# Substitutions in a nanobody against a C-type lectin domain

The target was a C-type lectin domain-containing protein from Percomorphaceae.

Target sequence: MCYDEDLVLVKENKTWEEALEHCRSLKEGNRYDLATLITPVDHNYARERAKHATTEEVWTGLRYLGDEWVWSAGEPVRYPDTPGCPGRRCGVLEKNSDSLFGVRDCGQRKNFFCYKEPDGG

Starting nanobody, numbered sequentially along the chain: EVQLVESGGGLVQPGGSLTLSCAASGFTYETIFDAWYRQAPGKKRELVAGIASGGRTYYDDSVKGRFTISRDNAKNSVYLQMNSLRAEDTAVYYCARIVIDYRDKGYDVWGQGTLVTVSS

Backbone model:
Amino acid sequence: MCYDEDLVLVKENKTWEEALEHCRSLKEGNRYDLATLITPVDHNYARERAKHATTEEVWTGLRYLGDEWVWSAGEPVRYPDTPGCPGRRCGVLEKNSDSLFGVRDCGQRKNFFCYKEPDGG
Amino acid sequence: EVQLVESGGGLVQPGGSLTLSCAASGFTYETIFDAWYRQAPGKKRELVAGIASGGRTYYDDSVKGRFTISRDNAKNSVYLQMNSLRAEDTAVYYCARIVIDYRDKGYDVWGQGTLVTVSS
């Protein structure tokens, strides 16, 4: 079992949607998505890895979509086309904050985390 | 004061059922995720089930088909229906809520936990 590719920092500056597509385009046989960071242990691990990012914040799989917060992993991406809605809201890991995450406009360009799903899924 | 209070834990035989409840109070920030975690002796705390603000649910593979998370917004409560319980489900179960504050920063709030013991 290869642990080294479970959480991948991509040092390219992409919008949230472009980052999601990038993660999902990674090697067949290993399913990748934007990272789902739920537990405090997951956040601490990711924060240590984020020290190498070239942006102050790193996209994760958290997104506000259709008046609910969702994680991208395990779901088809839905792109709301609803005029007059508040700006798109997506989750970041902030490398210099002790909060769990921040929320930013999804159209900003940032480094991002891809996460390899476990073999059982 | 924000607070989560779990209830419903106890001793149950294998194959039995329990319903856990989580009553939330004092929350004024936007809630994004409610979840149940569990921690068995000698193991790390793990996500069991989650429910997003809009109703989408998530389950760990080990509990899919046996556990159901639900939320009653009128009562500000979150539930975990546990069926077909196994000895491996023995753990302290914690309710957690993830919220976003006025600075667009996320943080979690945890309950004190409720013990579930599955034993003959």

All structures and binding outcomes described here were computed from models of the complex, and none was measured.

## Design 1: E30Y+R56S+G106R

In the starting nanobody, Glu30 of CDR1 hydrogen-bonded to target Trp69 and formed a salt bridge with target Arg89. Arg56 of CDR2 paired with target Glu75, and Gly106 of CDR3 made backbone-to-backbone hydrogen bonds with target Leu100 and Phe101.

Replacing all three was predicted to impair binding, so the starting design was kept. The variant could not be placed reliably on the target. Lost salt bridges or crowding at the glycine's position could each have been responsible.

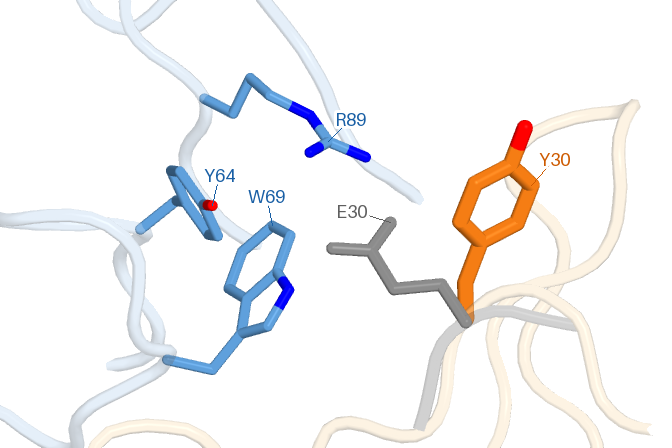
E30Y overlaid on the earlier pose near target Tyr64, Trp69 and Arg89, with the old side chain gray, the new one orange and target residues blue. Only one of the repeated predictions is pictured each time, with dashes for its possible hydrogen bonds; some don't hold up in repeat predictions, and the text doesn't count them.

## Design 2: I32L+Y107H

The binder's Ile32, in CDR1, rested against target Leu62, Trp69 and Phe101, while its Tyr107, in CDR3, only grazed target Leu100.

Predicted binding was essentially unchanged, and neither substitution was retained. Leu32 met the same hydrophobic residues, as might be expected of an isomer, and His107 stayed at the margin near target Ser99 and Leu100.

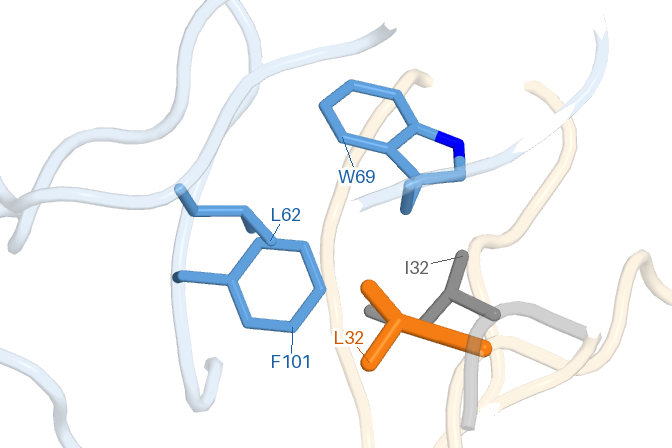
I32L beside target Leu62, Trp69 and Phe101.

## Design 3: S53G+G106A

Ser53 in CDR2 hydrogen-bonded to the backbone of target Trp69, and the binder's Gly106 paired with the target backbone at Leu100 and Phe101.

This design was predicted to bind worse than the start and was dropped. No dependable arrangement of the complex emerged. Removing the serine hydroxyl may have cost an anchor, or even alanine's methyl group may have been too much where the backbones met.

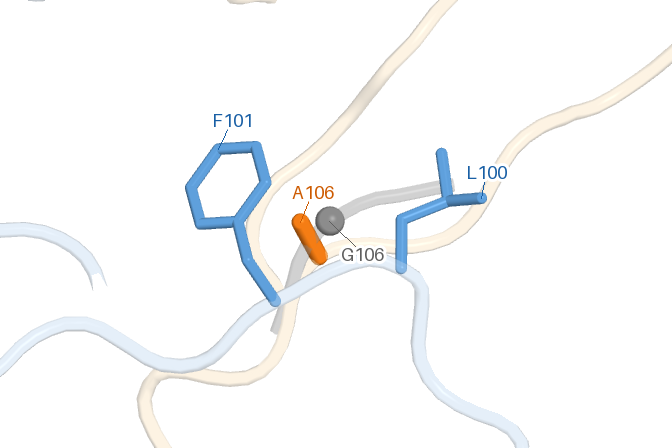
G106A next to target Leu100 and Phe101.

## Design 4: R56F+D108Y

The binder's Arg56 lay against target Glu75 in a salt bridge, and Asp108 in CDR3 contacted target Leu100.

The pair was predicted to improve binding greatly, making this the best design so far. Tyr108 kept the Leu100 contact, reached target Pro40 and hydrogen-bonded to the backbone of target Ile38. Phe56 settled against target Gly74, while the binder's Glu30 lost its hydrogen bond to target Trp69. A ring tipped with a hydroxyl plausibly suited the nonpolar patch better than aspartate had, although neither substitution was tested alone.

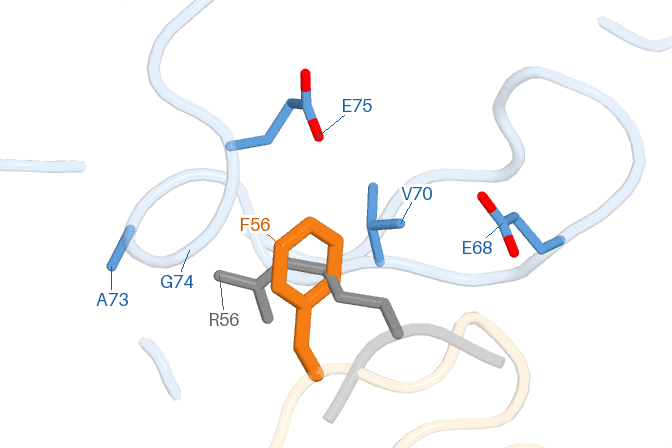
R56F near target Ala73, Gly74 and Glu75.

## Design 5: E30F+G106I

With Phe56 and Tyr108 carried forward, the binder's Glu30 still paired with target Arg89, and its Gly106 with the target backbone.

The substitutions were expected to hurt badly and were discarded. Modeling gave no trustworthy binding position. Phenylalanine cannot form a salt bridge, and a branched isoleucine may have forced the backbones apart.

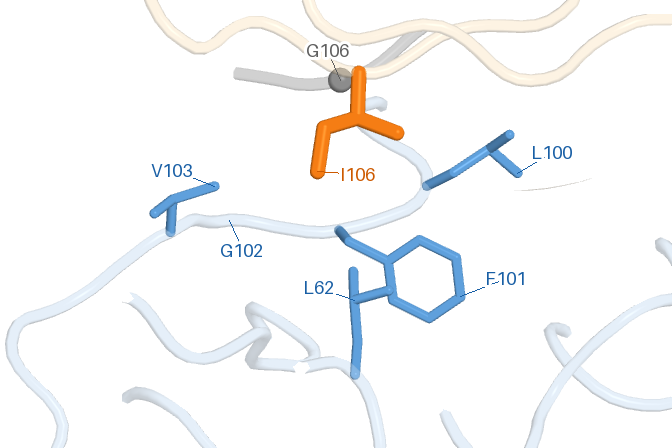
G106I among target Leu100, Phe101, Gly102 and Val103.

## Design 6: E30D+I32F+K105E

On the binder, Glu30 paired with target Arg89, and Ile32 touched target Trp69, Trp71 and Phe101. Lys105 in CDR3 formed a salt bridge with target Glu94 and leaned on target Ser99.

Much worse binding was predicted, leaving design 4 in place. The shorter Asp30 scarcely reached Arg89, while Phe32 kept the aromatic contacts and added target Leu62. Glu105 gained a hydrogen bond to Ser99 and a salt bridge with target Arg104, but sat near the negative Glu94. That repulsion and the weakened Arg89 pairing may have outweighed the gains.

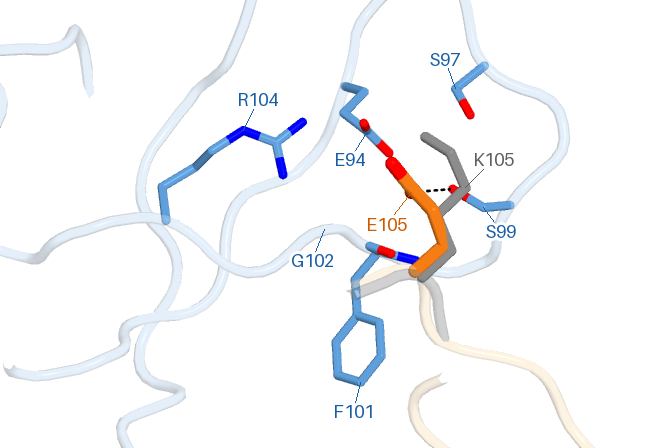
K105E with target Glu94, Ser99 and Arg104.

## Design 7: T31R+I32L

In CDR1, Thr31 had no consistent contact, and Ile32 sat against target Trp69, Trp71 and Phe101.

Together these substitutions were expected to help, and both entered the best design so far. Leu32 added target Leu62, whereas Arg31 merely brushed Trp69. Elsewhere, the binder's Tyr108 picked up target Thr39 and its Phe56 left target Gly74. Fuller hydrophobic packing may have contributed, but I32L had brought no net gain in design 2, so it cannot take sole credit.

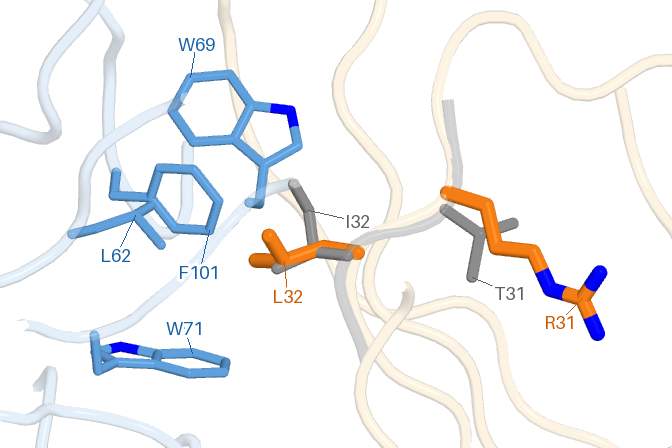
I32L and T31R with target Leu62, Trp69, Trp71 and Phe101.

## Design 8: L32I+F33L

The binder's Leu32 contacted target Leu62, Trp69, Trp71 and Phe101, and its CDR1 neighbor Phe33 lay on target Ile38 and Trp71.

The variant was predicted to bind worse than design 7 and was set aside. Ile32 lost Leu62, and Leu33 left Trp71 and only skimmed Ile38. Thinner coverage of this hydrophobic surface was the likely cost.

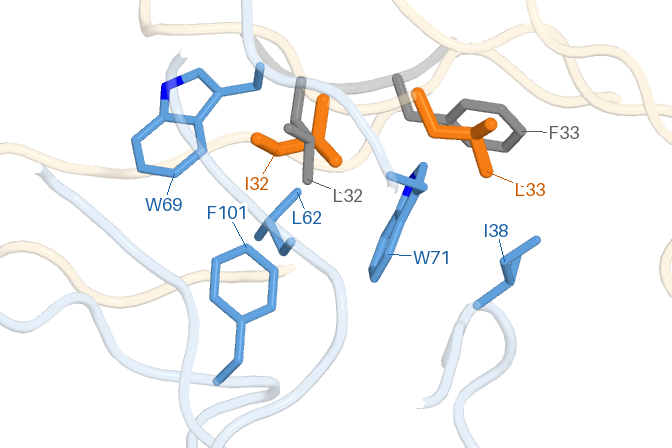
L32I and F33L beside target Ile38, Leu62, Trp69, Trp71 and Phe101.

## Design 9: F33V+G54A

The binder's Phe33 covered target Ile38 and Trp71, while Gly54 in CDR2 made glancing contact with target Glu68.

These changes were predicted to impair binding severely and were not kept. The modeled complex was too uncertain to show contacts. Valine was probably too short to replace the ring, though alanine could also have disturbed the CDR2 loop.

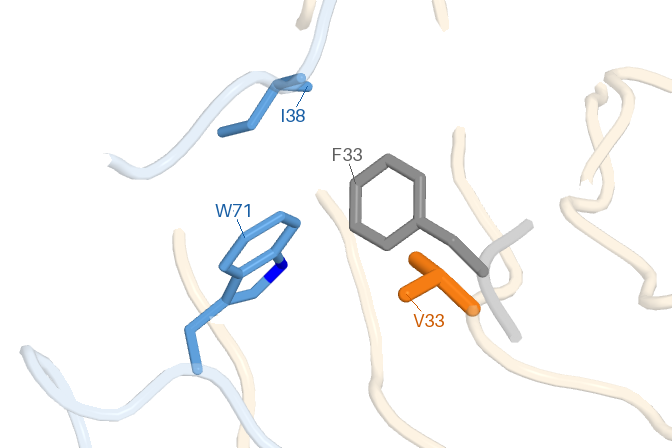
F33V facing target Ile38 and Trp71.

## Design 10: L32E+Y108M

The binder's Leu32 occupied the hydrophobic cluster around target Trp69. Its Tyr108 hydrogen-bonded to the target's Ile38 backbone and touched target Thr39, Pro40 and Leu100.

Predicted binding was far worse, so design 7 stood. The nanobody found no convincing placement. Burying a carboxylate among nonpolar groups is generally costly, and methionine lacks tyrosine's hydroxyl, so either change could have mattered.

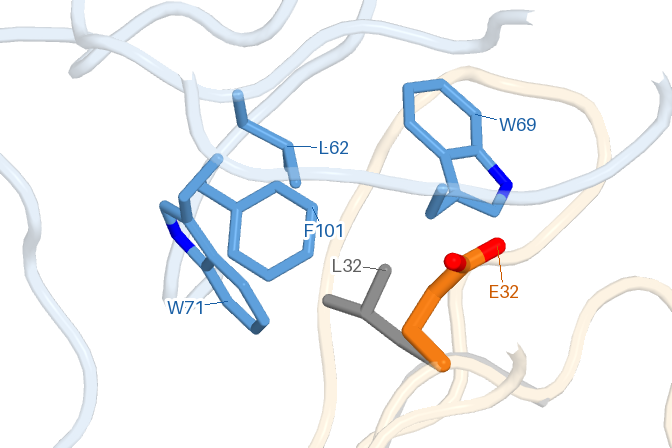
L32E overlaid on the earlier pose among target Leu62, Trp69, Trp71 and Phe101.

## Design 11: R31E+F33W

Arg31 of the binder lightly touched target Trp69, and its Phe33 rested on target Ile38 and Trp71.

This pair was expected to hurt considerably and was rejected. Glu31 made no stable contact, Trp33 kept only Ile38, and the binder's Ser53 lost its hydrogen bond to the Trp69 backbone. The larger ring may have shifted the neighboring loop, although the charge reversal cannot be excluded as a cause.

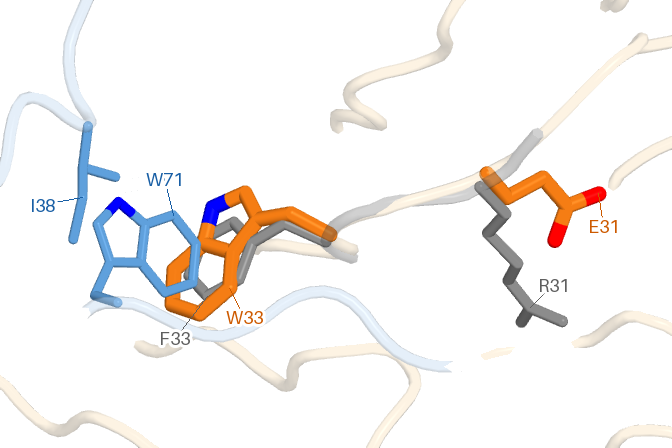
F33W and R31E with target Ile38 and Trp71.

## Design 12: A52M+G106Y

Ala52 in CDR2 just reached target Trp71, and the binder's Gly106 was bonded to the backbone of target Leu100 and Phe101.

The design was predicted to bind much worse and went no further. Its position on the target was unresolved, as with every earlier replacement of Gly106, which suggested little room for a side chain there.

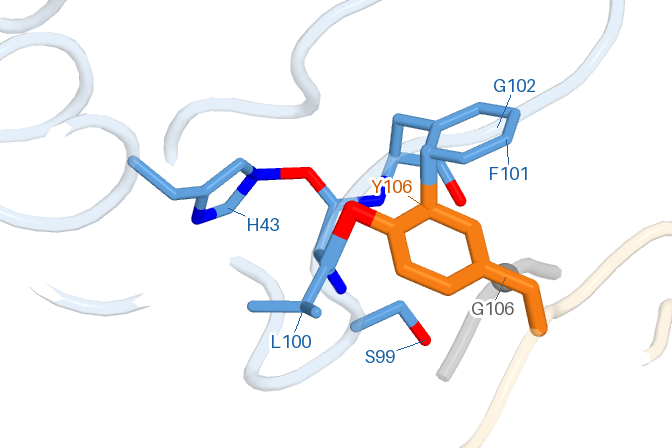
G106Y near target His43, Leu100 and Phe101.

## Design 13: F56R+I98M+I100V

The binder's Phe56 no longer had a steady partner. In CDR3, Ile98 touched target Phe101, and Ile100 touched target Trp69, Phe101 and Val103.

The combination was predicted to improve binding and became the best design so far. Met98 extended to target Ile38 and Trp71 while keeping Phe101, and Val100 gave up Trp69. The restored Arg56 hydrogen-bonded to the backbone of target Ala73.

Elsewhere, the binder's Tyr58 gained contact with Ile38 and Trp71, and its Glu30 regained the bond to Trp69, but its Leu32, Lys105 and Tyr108 lost target Trp71, Glu94 and Thr39, respectively. Flexible methionine may have filled the hydrophobic surface better, though its contribution was not isolated.

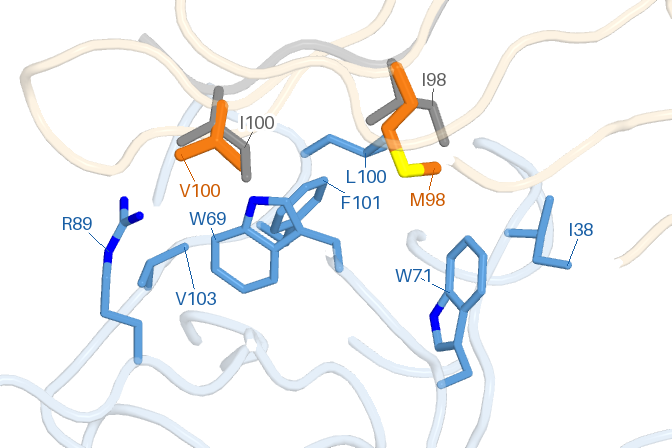
I98M and I100V among target Ile38, Trp69, Trp71, Phe101 and Val103.

## Design 14: L32I+F33L

In this new background, the binder's Leu32 contacted target Leu62, Trp69 and Phe101, and its Phe33 contacted target Ile38 and Trp71.

The pair was expected to make little difference, and design 13 was retained. Ile32 kept those partners and added Trp71, while Leu33 held only Trp71. The binder's Met98 and Tyr58 now covered Ile38, perhaps cushioning the changes that had been unfavorable in design 8.

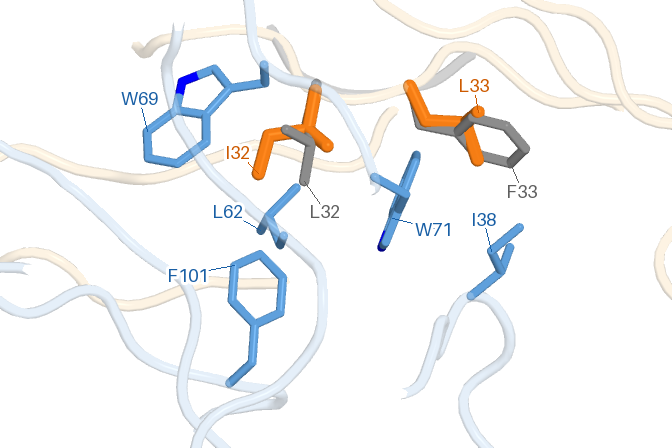
L32I and F33L with target Ile38, Leu62, Trp69, Trp71 and Phe101.

## Design 15: R31F+M98F

The binder's Arg31 sat at the edge of target Trp69, and its Met98 lay against target Ile38, Trp71 and Phe101.

Introducing both rings was predicted to impair binding sharply, and neither was adopted. No reliable complex was obtained. A rigid ring may not have fitted where methionine could bend, but the effect of Phe31 remained unknown.

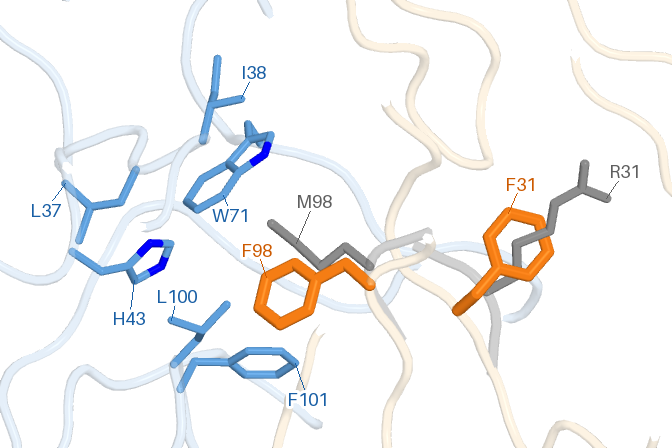
M98F and R31F with target Ile38, Trp71 and Phe101.

## Design 16: M98V+G106Y

Met98 of the binder spanned target Ile38, Trp71 and Phe101, while its Gly106 hydrogen-bonded to the target backbone.

This variant was predicted to bind far worse than design 13, and its docking was uncertain. Tyrosine probably obstructed the backbone pairing, and valine may have shortened the hydrophobic reach.

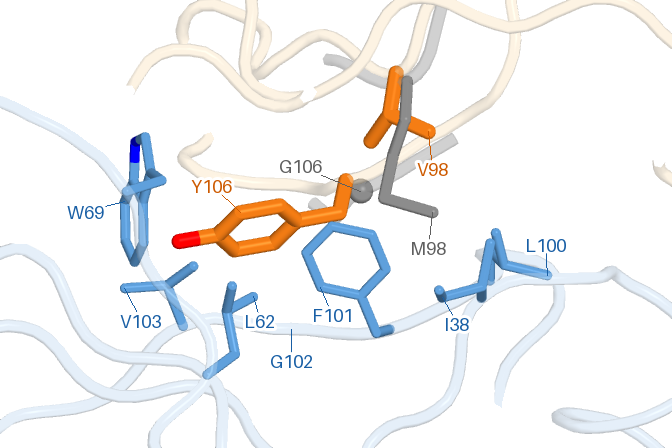
G106Y and M98V overlaid on the earlier pose near target Ile38, Leu100 and Phe101.

## The final design and what the target favors

Design 13 was the best overall, with a confidently modeled interface and far better predicted binding than the start. It carried T31R+I32L+I98M+I100V+D108Y, position 56 having returned to arginine.

Final sequence: EVQLVESGGGLVQPGGSLTLSCAASGFTYERLFDAWYRQAPGKKRELVAGIASGGRTYYDDSVKGRFTISRDNAKNSVYLQMNSLRAEDTAVYYCARMVVDYRDKGYYVWGQGTLVTVSS

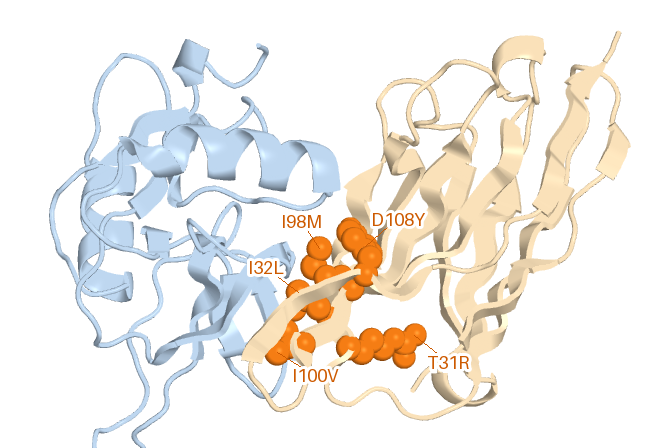
The final complex, with the target pale blue, the binder pale orange and side chains that differ from the start as orange spheres.

The predictions favor a binder that covers the target's hydrophobic Ile38, Leu62, Trp69, Trp71 and Phe101 with nonpolar side chains of the appropriate size. On the binder, that meant leucine or isoleucine at 32, phenylalanine at 33, flexible methionine at 98 and valine or isoleucine at 100, supported by Tyr58. Tyrosine at 108 added both packing and a hydrogen bond.

Around that core, the models favor keeping the binder's Glu30 for target Arg89, its Ser53 for the target's Trp69 backbone, and its Asp104 and Gly106 for backbone pairing with target Val103, Leu100 and Phe101. They argue against any side chain at binder position 106, negative charge at 32 or 105, valine or tryptophan at 33, and phenylalanine or valine at 98. Because every design combined substitutions, each of these preferences remains an inference.